# Design review: a minibinder for Csm2

The target is the CRISPR system Cms protein Csm2 from Euryarchaeota.

Target sequence: MMYKQDGRRGEARQEGGGQENSAIEDIKEEITQMSNLSELDIEDIAKEGGYADRIGEAFKNRKDKDKIKTTQLRKFFDETKTIERKLKRGDKGWNDIKTDFYLLRPKLAYSNARGLIPKDFFLLLSECMKRVDTGKNNDKQKEENYKRFVTFLEAIVAYFKYYNPKSN

Starting binder: SLVRALRRRLSERAFRRVGRAELVERMRELGYSEEEIAAYAALFSEPSDSGDSQEALDIGQAFLDYLLQ

Structure prediction before any mutation:
């Protein structure tokens, strides 16, 4: 029989000026361990305390240079959704969307270069995109991974709005 | 388009210092698939098109800067 234990009593935060990873950096490292983005379970994406919740919260109280505006996040998500709709027509596959997908990376680099999207979030998205087309997966796996990427972004947008209701 | 913007930047200034092969190797180091690399690298084989927008040129430059940092 397994007893559910209360968490350990809270300890004083480690002080000493060492490196401190954001939730975004921690989640990026978890994604690097995956072979395909579909391994990112939908429940773990969407639940309270899950990946999207932790990412949305990580944007609170950021300095201006490290912020993202709701409009920029929404704009990128809308673009990914437009690409996904091509797959859902039923007569299209990976070869019909792959160029649009590959072009997302240069566009993200441009957004980061202009201070519109912070570096840690850019690198997280870049790691996700590497797990869409791994160079070792077939087209159906790439399509499944891409749909998971869109699901992840949708959840991030939702939690971002929850934590930043007045952000424009 | 972005394809034309990358070609323009690579043929005019930044490419002179790096070369196509070095850029391809950098993309491999960053973990891009060969299919994605081939899509970007095809830019070097097409003629420049003077119809590119300033935004497309800026996107290409930002991507090149990221790859070469």
């Amino acid at each position: 029989m397994m007893y559910k234990q209360d968490g350990r009593r809270g300890e004083a935060r480690q002080e000493g000026g060492g490196q401190e990873n954001s939730a975004i950096e921690d989640i990026k490292e978890e994604i690097t361990q995956m072979s395909n983005l579909s391994e990112l379970d939908i429940e773990d994406i969407a639940k309270e305390g899950g990946y999207a919740d932790r990412i949305g919260e990580a944007f609170k109280n950021r300095k201006d240079k490290d912020k993202i505006k709701t409009t920029q996040l929404r704009k990128f998500f809308d673009e990914t959704k437009t690409i996904e709709r091509k797959l859902k027509r039923g007569d299209k596959g990976w070869n019909d969307i792959k160029t649009d997908f590959y072009l997302l990376r240069p566009k993200l680099a441009y957004s980061n270069a202009r201070g519109l999207i912070p570096k840690d979030f850019f690198l997280l998205l870049s790691e996700c995109m590497k797990r869409v087309d791994t160079g070792k997966n077939n087209d159906k796996q790439k399509e499944e991974n891409y749909k998971r990427f869109v699901t992840f972004l949708e959840a991030i947008v939702a939690y971002f709005k929850y934590y930043n209701p007045k952000s424009n | 388009s972005l394809v034309r913007a990358l070609r323009r930047r690579l043929s005019e200034r930044a490419f002179r210092r790096v070369g196509r092969a070095e850029l391809v190797e950098r993309m491999r180091e960053l973990g891009y698939s060969e299919e994605e690399i081939a899509a970007y690298a095809a830019l070097f084989s097409e003629p420049s098109d003077s119809g590119d927008s300033q935004e497309a040129l800026d996107i290409g430059q930002a991507f090149l800067d990221y790859l070469l940092q």

All structures and effects on binding here are a prediction model's best guesses, and none has been measured.

## Trial 1: Y40N + I59Y

With Y40N + I59Y, the binder is predicted to bind better. In binder helix 3, Asn40 keeps Tyr40's contact with target Pro106 but loses its packing and backbone hydrogen bond with target Tyr102. In helix 4, Tyr59 offers a broader, aromatic surface to the same target residues as Ile59: Pro106, Lys107 and Tyr110.

Binder Leu43, Ala62 and Tyr66 gain contacts with target Pro106, Ala109 and Leu123, respectively, while binder Glu35 loses its salt bridge to target Lys142. Wider nonpolar packing may explain the gain, though neither substitution can be credited alone. This variant becomes the parent sequence.

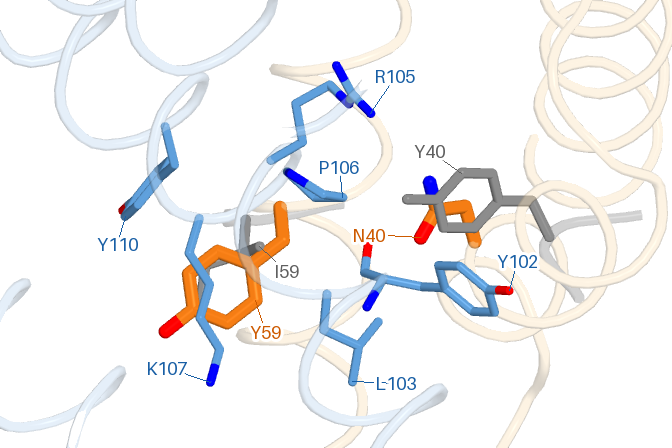
Y40N + I59Y near target Tyr102, Pro106, Lys107 and Tyr110, with old side chains gray, new ones orange and target residues blue. Throughout, dashed lines are the polar contacts of just the one model drawn; the description keeps to bonds found in a majority of the models.

## Trial 2: N40Q

In the N40Q variant, predicted binding is far weaker than in the parent sequence. Binder Asn40 rests against target Pro106, but with glutamine there is no reliable bound arrangement. The extra methylene may misplace the amide. Size alone is an unlikely cause, since the starting binder accommodates tyrosine here.

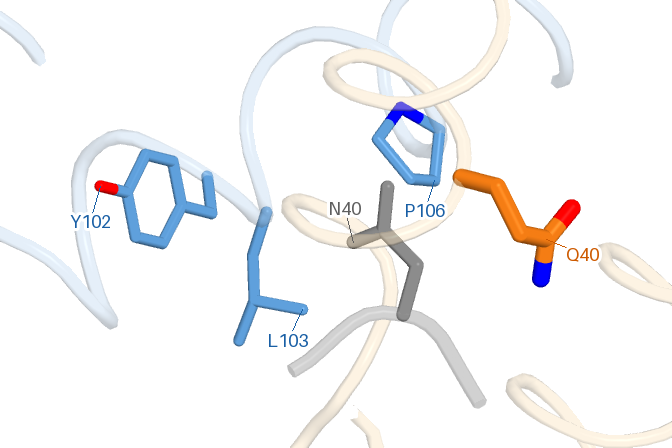
N40Q overlaid on the parent's pose, near target Tyr102, Leu103 and Pro106.

## Trial 3: E35W + E36D

For predicted binding, E35W + E36D is highly detrimental, and the binder's placement becomes uncertain. In the parent, both helix 3 glutamates lie against target Tyr102. Glu35 also hydrogen-bonds to it and forms a salt bridge with target Lys98, while Glu36 pairs with target Arg105. Tryptophan removes one charge and aspartate shortens the other's reach, so either could be responsible.

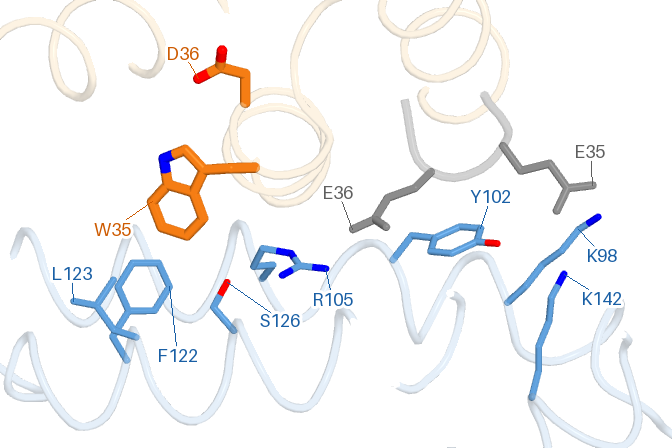
E35W + E36D overlaid on the parent's pose, near target Lys98, Tyr102 and Arg105.

## Trial 4: E35L + D58N

With E35L + D58N, the binder is expected to bind much worse, and no dependable complex emerges. Leucine cannot reproduce binder Glu35's salt bridge to target Lys98 or its hydrogen bond to target Tyr102. Asparagine keeps the shape of binder Asp58, which touches target Tyr110, but drops its charge. The two effects cannot be separated.

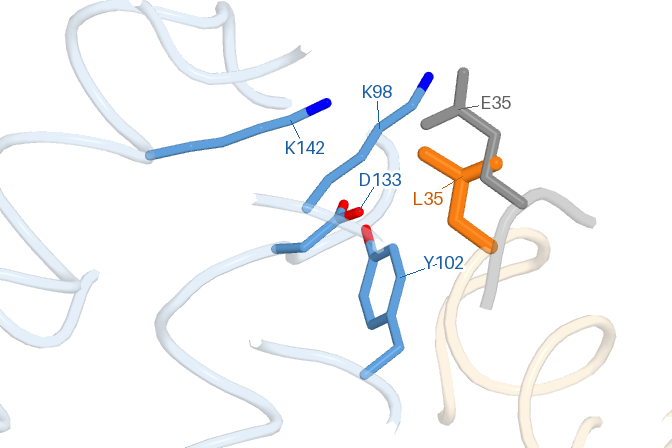
E35L near target Lys98, Tyr102, Asp133 and Lys142.

## Trial 5: S33P

In the S33P variant, modelled binding is stronger than in the parent sequence. Ser33, in the binder loop before helix 3, only grazes target Tyr102, Asp133 and Gly135, whereas Pro33 sits against target loop residues Asp133 and Gly135. The ring plausibly adds contact surface and stiffens the binder loop. The gain comes even though binder Glu35 loses its hydrogen bond to target Tyr102. S33P joins the parent sequence.

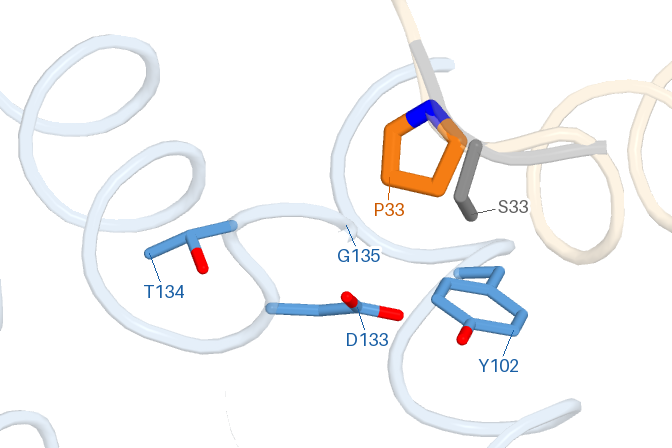
S33P near target Tyr102, Asp133, Thr134 and Gly135.

## Trial 6: A62S

As far as computed binding goes, A62S is very harmful and leaves the docking unresolved. Ala62, in binder helix 4, tucks its methyl group against target Ala109 and Tyr110. Serine may put a hydroxyl into this nonpolar contact without a partner, and it also favors helices less than alanine does.

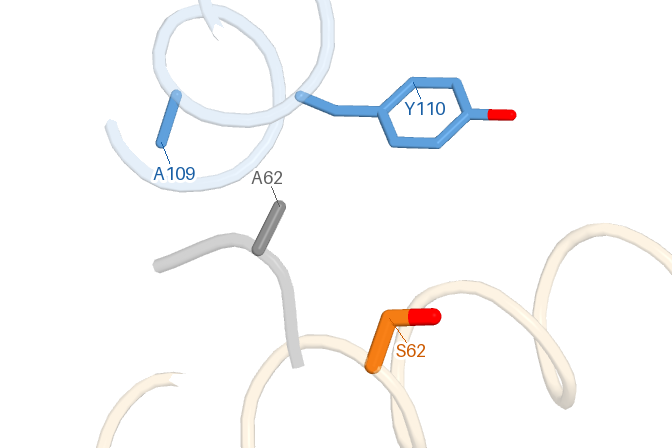
A62S overlaid on the parent's pose, near target Ala109 and Tyr110.

## Trial 7: N40F + Y66E

With N40F + Y66E, the binder ends up with far worse predicted binding and no trustworthy placement. In the current parent, Asn40 touches target Pro106 and hydrogen-bonds to the backbone of target Tyr102, a bond phenylalanine's side chain cannot make. Binder Tyr66 covers target Phe122 and Leu123, a hydrophobic patch that should suit glutamate poorly. Either substitution could account for the loss.

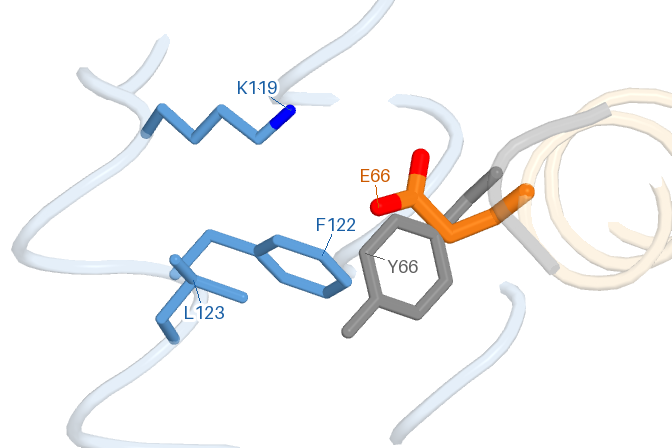
Y66E near target Lys119, Phe122 and Leu123.

## Trial 8: E35W + Y59L

In the E35W + Y59L variant, binding is expected to be much weaker than in the parent sequence, and the complex is poorly defined. Tryptophan gives up binder Glu35's charge pairing with target Lys98. Leucine replaces the binder ring lying against target Pro106, Lys107 and Tyr110. The starting binder docks with the similar isoleucine at 59, which casts some suspicion on E35W without isolating it.

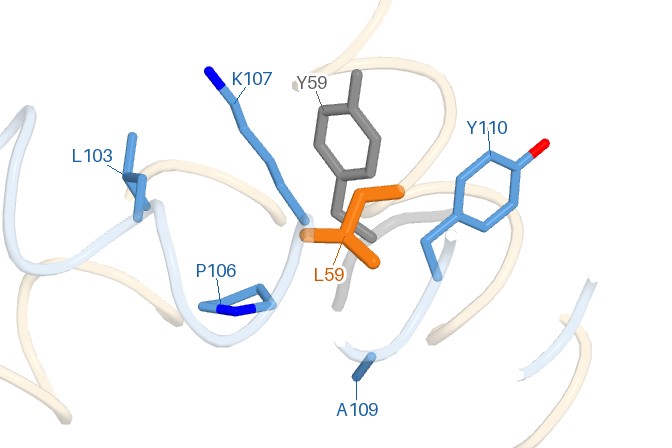
Y59L overlaid on the parent's pose, near target Pro106, Lys107 and Tyr110.

## Trial 9: E36Y

For modelled binding, E36Y is strongly detrimental, with no convincing fit to the target. Binder Glu36 lies against target Tyr102 while forming a salt bridge with target Arg105. Tyrosine could in principle stack with either, but its bulky, neutral ring apparently cannot stand in for the carboxylate.

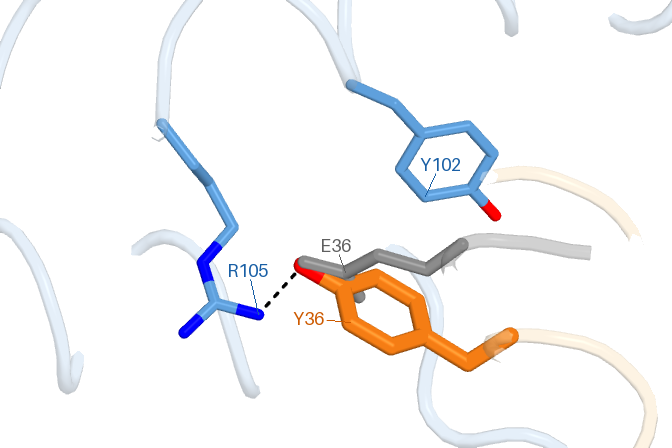
E36Y near target Tyr102 and Arg105.

## Trial 10: E36T

With E36T, the binder is predicted to bind much worse and again has no settled position. Threonine is short, neutral and branched near the backbone, so it cannot form binder Glu36's salt bridge to target Arg105 and probably covers less of target Tyr102. A small polar residue seems no better a replacement than a large aromatic one.

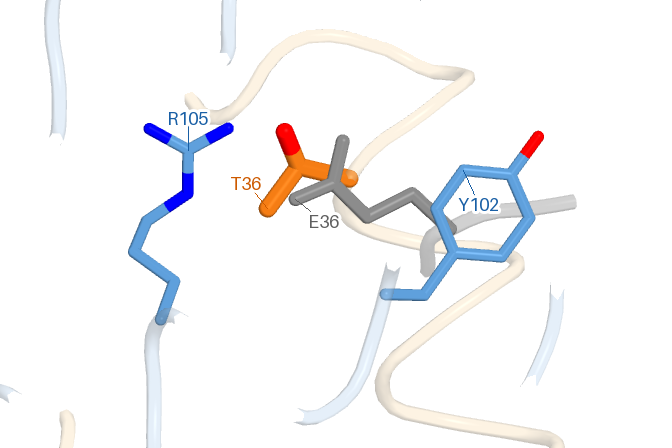
E36T overlaid on the parent's pose, near target Tyr102 and Arg105.

## Trial 11: E35D

In the E35D variant, computed binding is far weaker than in the parent sequence, and the binding geometry is uncertain. Binder Glu35 packs against target Lys98 and Tyr102 and pairs with the lysine's charge. Aspartate stays negative but is one methylene shorter, which suggests that reach matters here, perhaps along with glutamate's greater preference for helices.

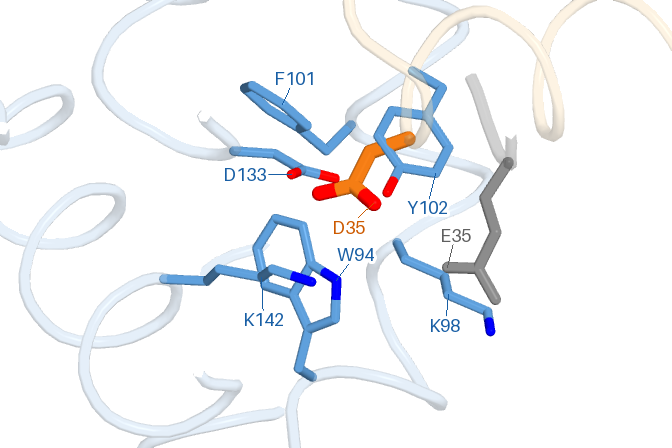
E35D overlaid on the parent's pose, near target Lys98, Tyr102 and Asp133.

## Trial 12: D58A

As far as predicted binding goes, D58A is very damaging and yields no reliable complex. Asp58, in binder helix 4, contacts only target Tyr110 and has no salt bridge across the interface. Alanine removes both its charge and some contact surface, but that modest contact does not explain so large a loss.

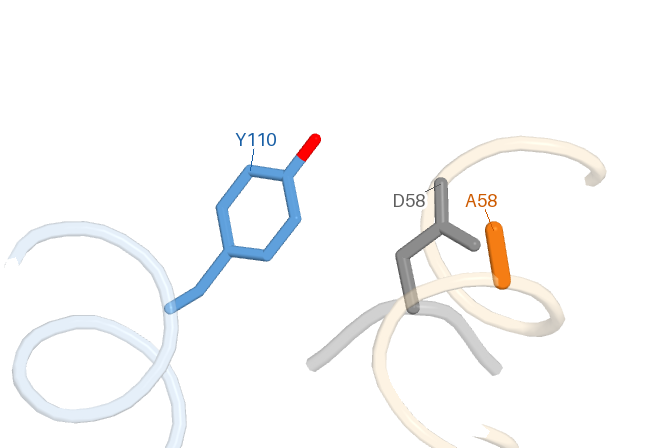
D58A overlaid on the parent's pose, near target Tyr110.

## Trial 13: P33L + Q69E

With P33L + Q69E, the binder is expected to bind far worse, and its orientation is unresolved. Leucine lacks the rigid ring that binder Pro33 sets against target Asp133 and Gly135. The binder's last residue, Gln69, hydrogen-bonds to target Lys119, which should also suit glutamate. Losing proline is thus the easier explanation, though an unproven one.

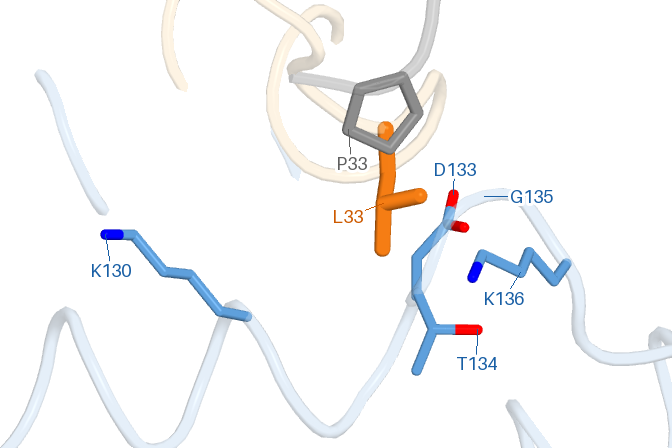
P33L overlaid on the parent's pose, near target Asp133, Thr134 and Gly135.

## Trial 14: F63P

In the F63P variant, predicted binding is much weaker than in the parent sequence, with no credible docking. Binder Phe63 lies across target Arg105, Pro106 and Ala109. Proline removes that broad surface and, lacking a backbone NH, probably distorts helix 4, which also carries the neighboring contact residues.

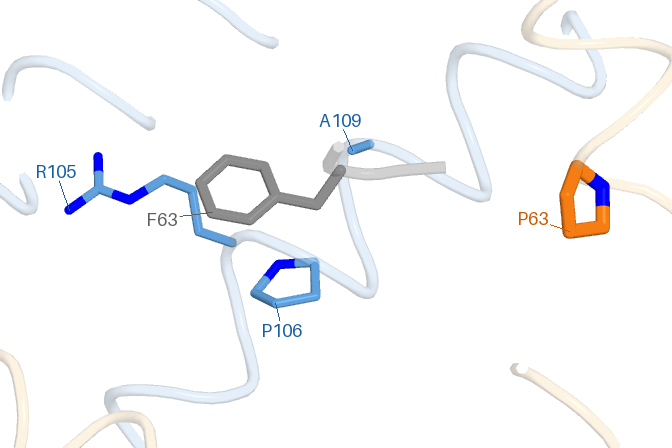
F63P overlaid on the parent's pose, near target Arg105, Pro106 and Ala109.

## Trial 15: E36D

For computed binding, E36D is highly detrimental, and the binder cannot be placed reliably. This substitution from trial 3 is therefore harmful even without E35W. Aspartate keeps the charge but may be too short to lie against target Tyr102 and still reach target Arg105. Together with E36Y and E36T, this suggests that binder position 36 needs both glutamate's length and its charge.

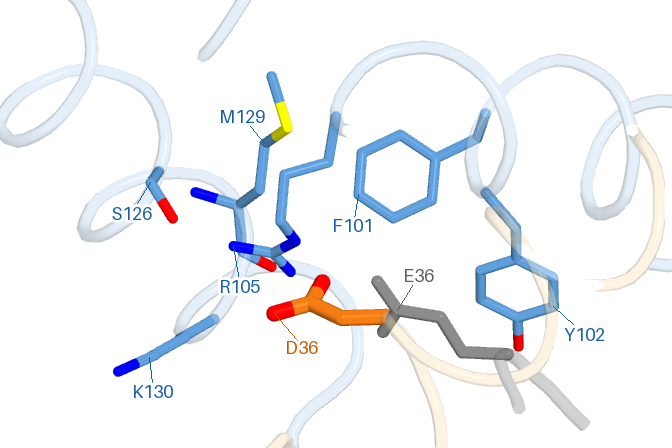
E36D overlaid on the parent's pose, near target Tyr102 and Arg105.

## Trial 16: Y59G

With Y59G, the binder ends up with much worse modelled binding. Binder Tyr59 rests against target Pro106, Lys107 and Tyr110, whereas Gly59 only brushes Pro106 and Tyr110. Removing the side chain likely leaves a gap in the interface, and glycine's flexibility may also loosen helix 4.

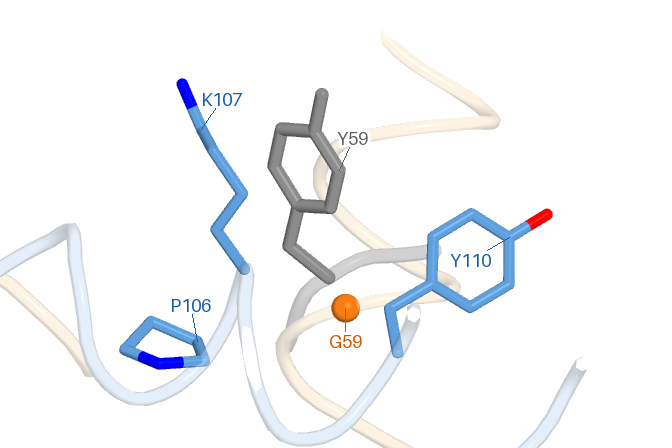
Y59G near target Pro106, Lys107 and Tyr110.

## Trial 17: E22L

In the E22L variant, predicted binding is stronger than in the parent sequence. Position 22, in binder helix 2, makes no lasting target contact as either residue, and binder Asn40 loses its hydrogen bond to the backbone of target Tyr102. The contacts do not explain the gain, which may arise within the binder's own fold. E22L is carried forward.

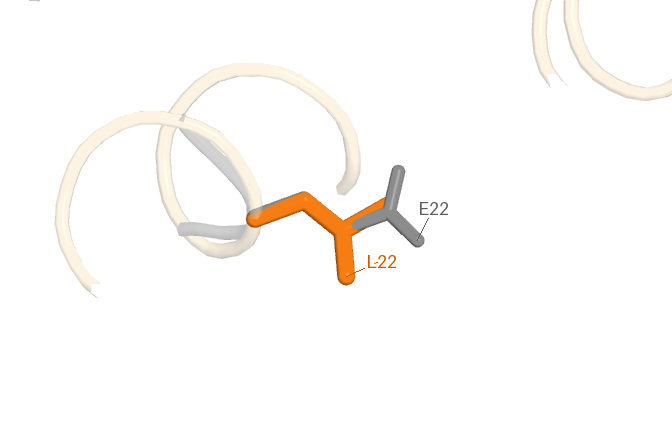
E22L, with no target residue close enough to be drawn.

## The resulting design

The best design combines E22L + S33P + Y40N + I59Y. It is predicted to bind far better than the starting binder, with a confidently modelled interface.

Final binder: SLVRALRRRLSERAFRRVGRALLVERMRELGYPEEEIAANAALFSEPSDSGDSQEALDYGQAFLDYLLQ

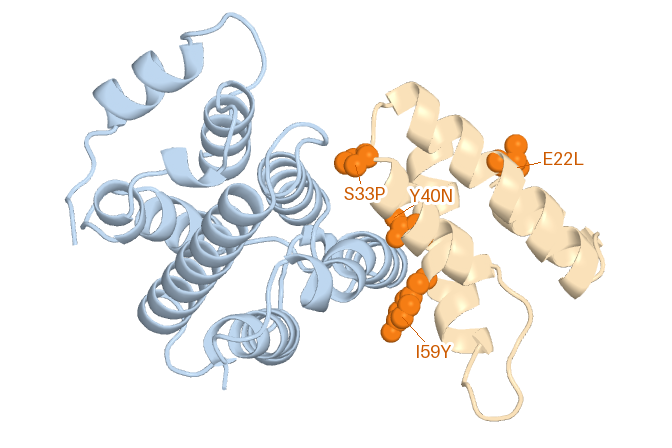
The final complex, with the target pale blue, the binder pale orange and side chains that differ from the start as orange spheres.

## What this target wants from a binder

The predictions favor glutamates at binder positions 35 and 36, flanking target Tyr102 and pairing with target Lys98 and Arg105, respectively. Even aspartate fares badly at either position. Nearby, they favor proline at binder position 33 against the target loop, and asparagine over glutamine at 40. Binder Tyr32, Ala39 and Leu43 add packing but are untested.

Along binder helix 4, the predictions favor a largely nonpolar face: a substantial side chain such as tyrosine at 59, alanine at 62 and phenylalanine at 63, together covering target Pro106, Ala109 and Tyr110. Binder Tyr66 extends this face to target Phe122 and Leu123, although its contribution is never isolated. Binder Asp58 and Leu22 are also favored, for reasons the contacts leave unclear.

The changes the predictions warn against are shortening or neutralizing the two glutamates, trimming position 58 to alanine, putting a hydroxyl at 62, and introducing glycine at 59 or proline at 63.